The target is the beta subunit of a ring-hydroxylating dioxygenase from Pseudomonadota.

Target sequence: MNMSNVTERITVAQARQLIADYTYTIDDGVLSDWPTYFTEPCIYRITTRQNEEMIMPLSIMLCDNQAMLYDRVEAIEKANIFEPHYYRHVLSDSKVLEMDDESVHMETGFTCVRTMLDGRVTLFATGRYSDHIVLEKGRCLFRSRKVVLDSSKVDTLIAIPL

Starting binder: MTRRELLEAIADRALDLAEEYGGEAEIVLEPNAPVASPDGYAVTKRRNSSGRPLVVIYLDLEALDPITVEEFLRALAEVRRARR

Every structure and binding outcome here is predicted from a modelled interface, not measured.

The first variant puts lysine in place of the binder's Leu15, leucine in place of Ile67 and tyrosine in place of Phe72. The original residues rest against target Met56, Thr156 and Leu58, respectively. Together, the mutations make predicted binding much weaker, and no reliable pose emerges. Adding a charge and a hydroxyl at hydrophobic contacts could be costly, but the effects can't be separated. The starting design remains the template, the best design so far.

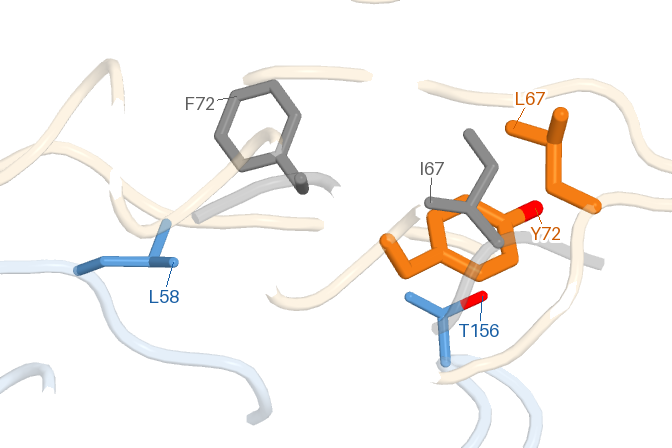
Leucine at binder position 67 and tyrosine at 72, overlaid on the earlier pose near target Leu58 and Thr156, with old side chains gray, new ones orange and target residues blue. These views use one predicted model apiece and draw its polar contacts as dashes; some don't hold up in repeat predictions, and the text doesn't count them.

Next comes threonine in place of Glu70, which sits in the binder's second helix, touches target Ser152 and Lys153, and forms a backbone hydrogen bond with that serine. Compared with the template, this produces looser predicted binding. The model can't place the variant with confidence, and it is dropped. Threonine is a poor helix former and removes a negative charge beside the lysine, and either could matter.

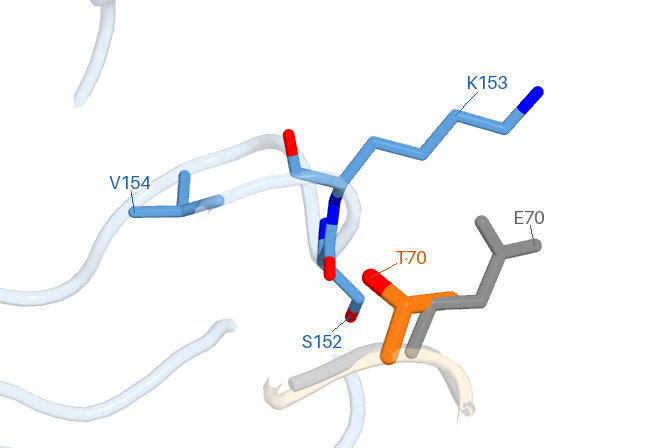
Threonine in place of Glu70, overlaid on the earlier pose beside target Ser152, Lys153 and Val154.

Now take isoleucine in place of Pro31, aspartate in place of Asn48 and glutamate in place of Leu73. The proline grazes target Thr156, the asparagine hydrogen-bonds to target Asp64, and the leucine lies against target Asn51, Met54 and Leu58. With these mutations, the binder is predicted to outperform the template, and replaces it. Ile31 meets target Thr156 and Leu157, Asp48 loses the hydrogen bond, and Glu73 hydrogen-bonds to target Thr48, Asn51 and Ser152. A carboxylate suits those polar partners, though this variant alone can't assign credit.

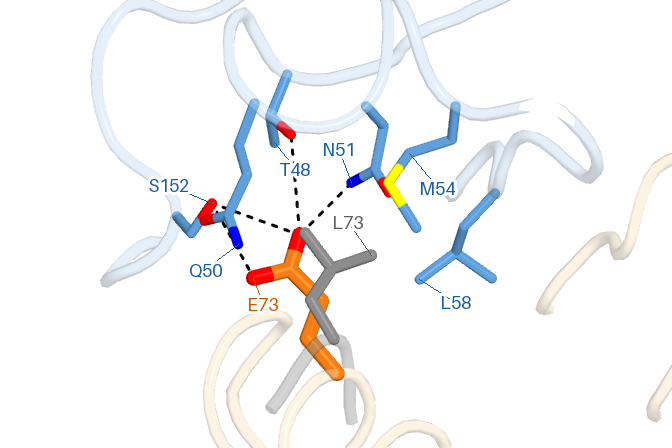
Glutamate in place of Leu73, with target Thr48, Asn51, Leu58 and Ser152.

The following variant has serine in place of Glu26, which salt-bridges to target Arg45, plus glutamate in place of Ile31 and phenylalanine in place of Glu73, whose contacts were just described. This combination is expected to weaken the complex greatly. It yields no trustworthy pose and is discarded. Each mutation plausibly removes something useful: an ion pair, nonpolar packing or a hydrogen-bond acceptor.

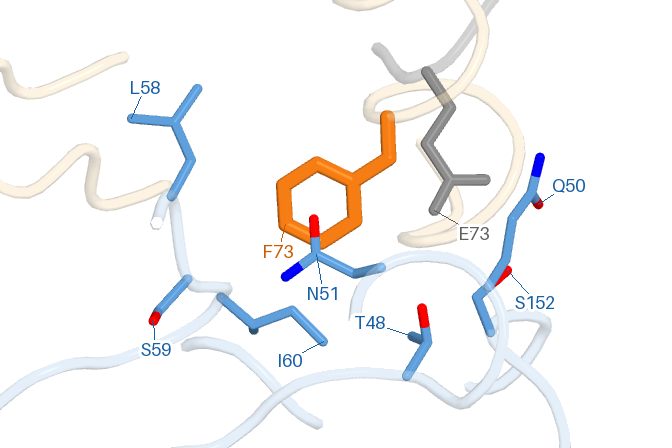
Phenylalanine in place of Glu73, near target Thr48, Asn51 and Ser152.

Leucine in place of Ala18 alters a first-helix contact with target Met56. Relative to the template, the binder shows essentially no change in predicted affinity. Leucine touches the same methionine and finds no new partner, so the extra bulk seems merely tolerated. Alanine stays.

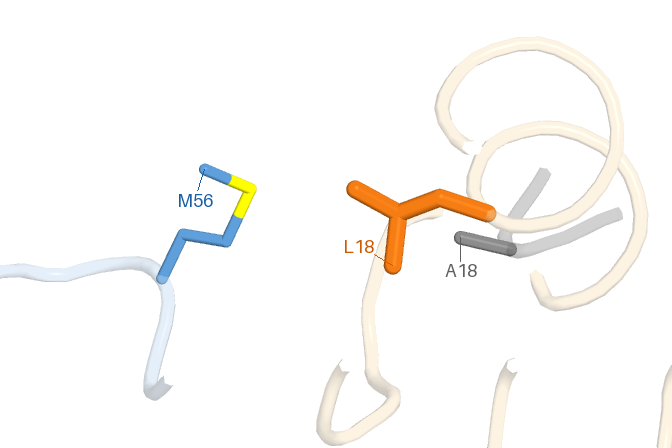
Leucine in place of Ala18, beside target Met56.

Then come tyrosine in place of the binder's Val56, proline in place of Leu61 and phenylalanine in place of Leu76. Only Leu61 has steady contacts beforehand, with target Ile81 and Leu157. Predicted binding with this set improves, making it the new template. Tyr56 brushes target Leu62 and Met68, Phe76 brushes target Leu58, and Pro61 keeps only the Ile81 contact. Binder Ile67 and Phe72 lose some packing. The aromatic rings may help cover hydrophobic surface, but such light contacts don't really explain the gain.

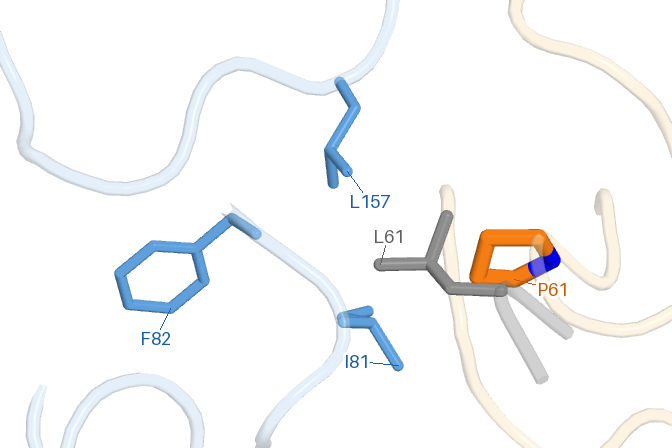
Proline in place of Leu61, with target Ile81, Phe82 and Leu157.

The next variant uses leucine in place of Ile27, tryptophan in place of Leu29 and alanine in place of Val69. Ile27 and Leu29 lie on the binder's first strand, bonding to the target backbone around Ser59 and touching target Leu58. Val69 nestles among target Thr48, Ile60, Ser152, Val154 and Thr156. The mutations make modelled binding weaker, so none is kept. The backbone bonds survive, and Leu27 and Trp29 even add contacts, but Ala69 loses packing against target Thr48, Val154 and Thr156. An underfilled pocket is one possible cause, and strain from the bulky tryptophan is another.

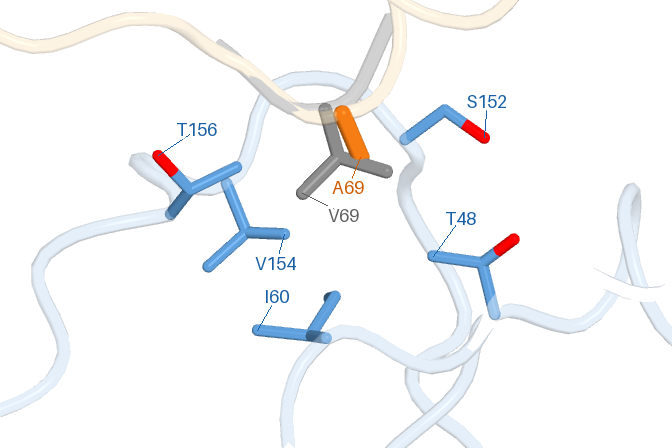
Alanine in place of Val69, among target Thr48, Ile60, Ser152, Val154 and Thr156.

Alanine in place of Glu73 changes a single residue, which in the current template hydrogen-bonds to target Thr48 and Ser152 and touches target Gln50. This produces far looser predicted binding. Alanine only skims target Asn51, Met56 and Leu58, and binder Val69 loses its packing with target Ser152. With nothing else mutated, this is good evidence that the glutamate's reach and hydrogen bonds anchor the helix. Glu73 stays.

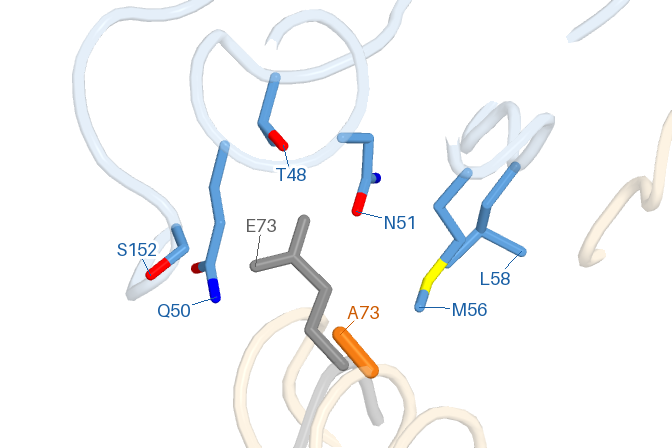
Alanine in place of Glu73, near target Thr48, Gln50 and Ser152.

Consider glycine in place of Ala25, methionine in place of Leu29 and proline in place of Leu64. The loop residues Ala25 and Leu64 have no steady target contact, while Leu29 touches target Leu58 and Thr156. Carrying these three, the binder is predicted to beat the template and takes over. Met29 keeps the backbone bond to target Ser59 and packs against target Leu58 and Ile60. Gly25 grazes target Pro57, and Pro64 has no steady partner. Elsewhere, binder Ser49 gains a hydrogen bond to target Asp64 and Phe76 reaches target Pro57, while some contacts with target Thr156 disappear. The flexible methionine or the altered loops may let the binder settle better.

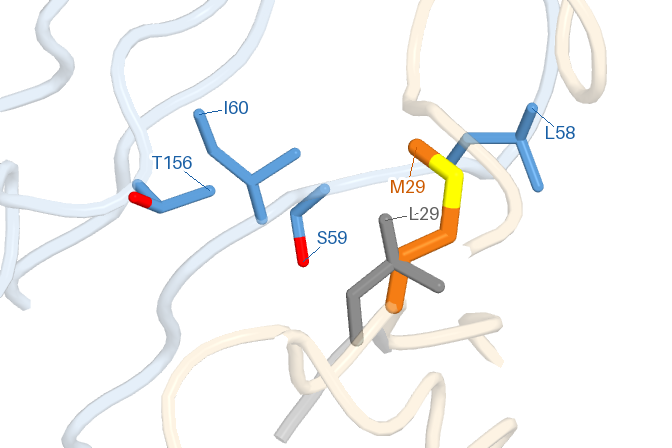
Methionine in place of Leu29, alongside target Leu58, Ser59, Ile60 and Thr156.

Another variant restores starting residues: asparagine in place of Asp48, leucine in place of Glu73 and leucine in place of Phe76. Asp48 sits near the like-charged target Asp64, Glu73 bonds to target Thr48 and Ser152, and Phe76 now covers target Met56, Pro57 and Leu58. These reversions are expected to weaken the complex severely and are not adopted. Asn48 regains its hydrogen bond, but Leu73 packs only against target Leu58, and Leu76 only against target Met54. Binder Glu70 also loses a salt bridge to target Lys153. Losing Glu73 is a likely contributor, given the alanine result, and losing the ring may add to it.

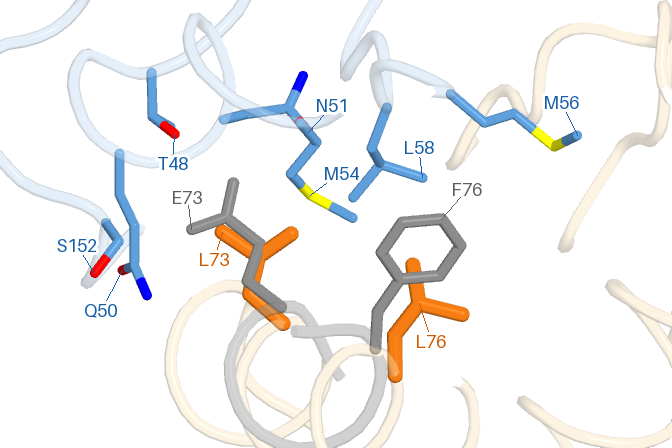
Leucines in place of Glu73 and Phe76, with target Thr48, Met54, Met56, Leu58 and Ser152.

Alanine in place of the binder's Lys45 affects a second-strand residue with no steady target contact. Compared with the template, this variant shows a gain in predicted affinity and is carried forward. Alanine has no steady contact either. Binder Glu26 picks up target Leu62, while binder Met29 and Leu54 lose some packing. The contacts offer no clear explanation, so the effect is probably indirect.

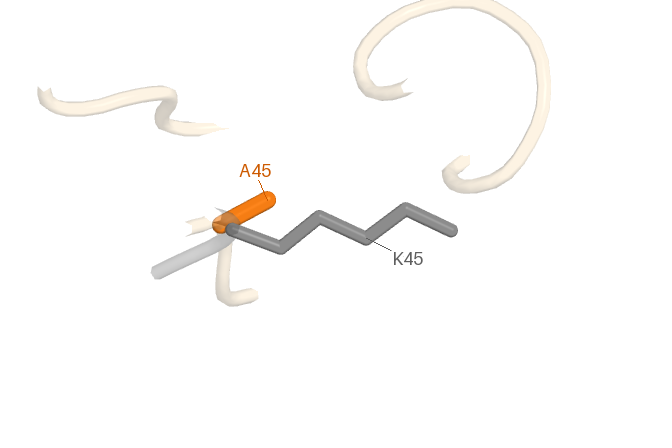
Alanine in place of Lys45, with no target residue close enough to draw.

Arginine in place of Glu70 reverses the charge of a residue that touches target Ser152 and salt-bridges to target Lys153. Predicted binding worsens sharply, and the template stands. The backbone bond to the serine persists, but the salt bridge is gone and binder Val69 loses packing with target Val154. Arginine probably repels the lysine. Together with the threonine result, this suggests that the site wants a negative charge.

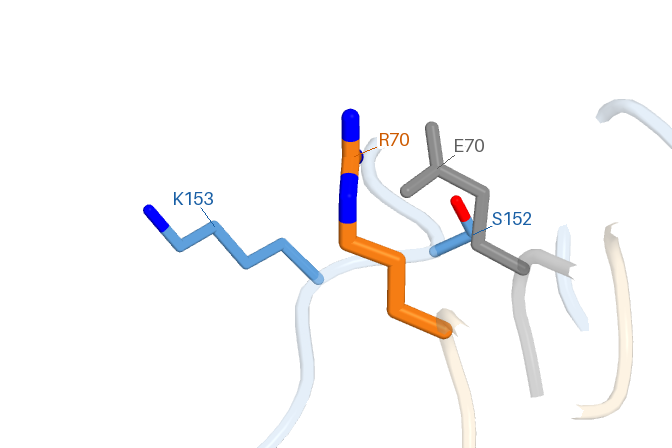
Arginine in place of Glu70, next to target Ser152 and Lys153.

Next are alanine in place of Gly25, proline in place of Ile31 and valine in place of Tyr56, all returns to the starting sequence. The outgoing residues only lightly touch the target: Gly25 at Pro57, Ile31 at Val154 and Thr156, and Tyr56 at Met68. The mutations make computed binding much weaker, with no dependable pose, and are rejected. Such faint contacts hardly account for this. One or more of these residues may instead support the binder's shape.

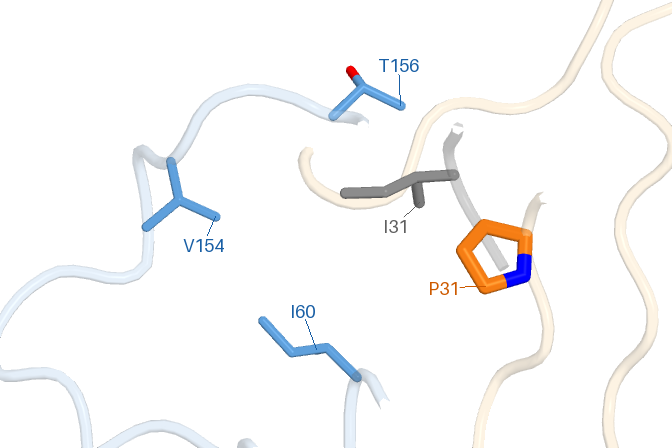
Proline in place of Ile31, near target Ile60, Val154 and Thr156.

Leucine in place of Tyr21 changes a first-helix residue with no steady target contact. It produces roughly equivalent predicted binding. Leucine likewise stays clear of the target, which probably explains the indifference, and tyrosine is retained.

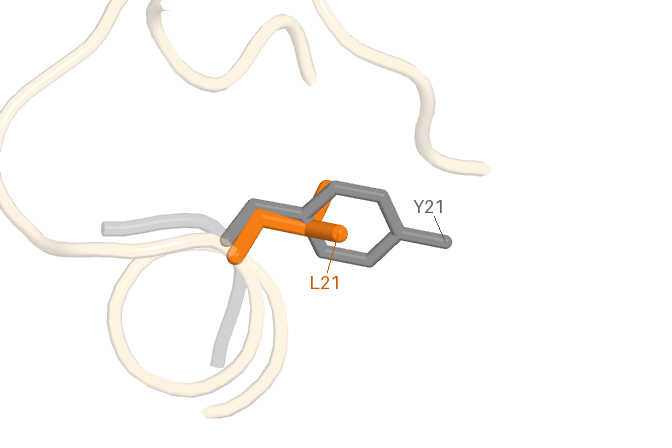
Leucine in place of Tyr21, with no target residue within drawing range.

Now try asparagine in place of Met29, threonine in place of Glu73 and tryptophan in place of Phe76. Met29 lies against target Leu58, Glu73 bonds to target Thr48 and Ser152, and Phe76 spans target Met56 through Leu58. With these in place, the binder is predicted to fall far short of the template, and no convincing pose is found. Asparagine is polar for a hydrophobic site, threonine may be too short for the glutamate's bonds, and tryptophan could crowd its neighbours. Any of them might be responsible, and none is kept.

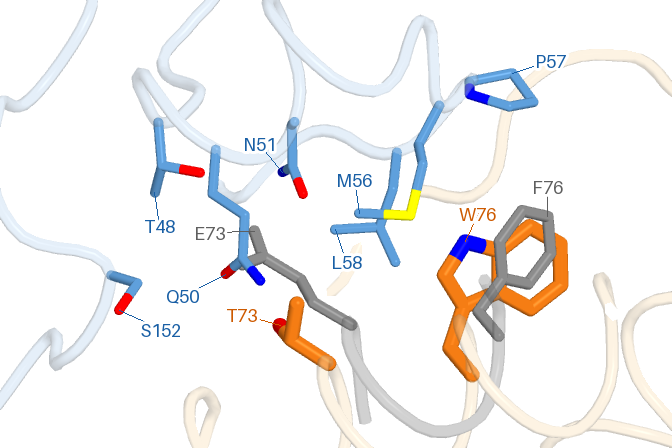
Threonine in place of Glu73 and tryptophan in place of Phe76, near target Thr48, Met56, Pro57, Leu58 and Ser152.

The best design overall is therefore the template that gained Ala45, which also carries Gly25, Met29, Ile31, Asp48, Tyr56, Pro61, Pro64, Glu73 and Phe76. It has a confidently modelled interface and is predicted to bind far better than the start.

Final binder: MTRRELLEAIADRALDLAEEYGGEGEIVMEINAPVASPDGYAVTARRDSSGRPLVYIYLDPEAPDPITVEEFERAFAEVRRARR

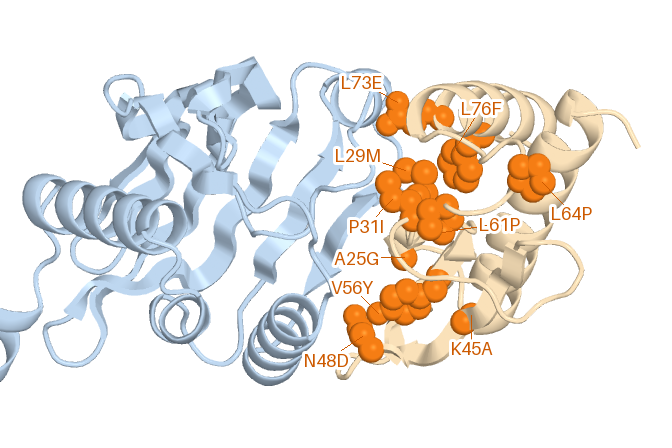
The final complex, with the target pale blue, the binder pale orange and side chains that differ from the start as orange spheres.

For this target, the predictions favor a binder whose first strand pairs with the target backbone at Pro57 and Ser59, using nonpolar residues at positions 27 to 29 to cover target Leu58 and Leu62. Binder Glu26 adds a salt bridge to target Arg45. On the second helix, the favored design has Val69 against target Ile60 and Val154, and phenylalanines at 72 and 76 over the hydrophobic patch around target Leu58, although these were only changed in combinations.

The clearest preferences are for two glutamates on that helix: Glu70 pairing with target Lys153, and Glu73 hydrogen-bonding to target Thr48 and Ser152. The predictions argue against a positive charge or threonine at 70 and against shortening 73, and every variant that replaced Glu73 fared much worse. Binder positions 18 and 21 appear to tolerate leucine, while alanine is favored over lysine at 45 despite having no steady contact with the target.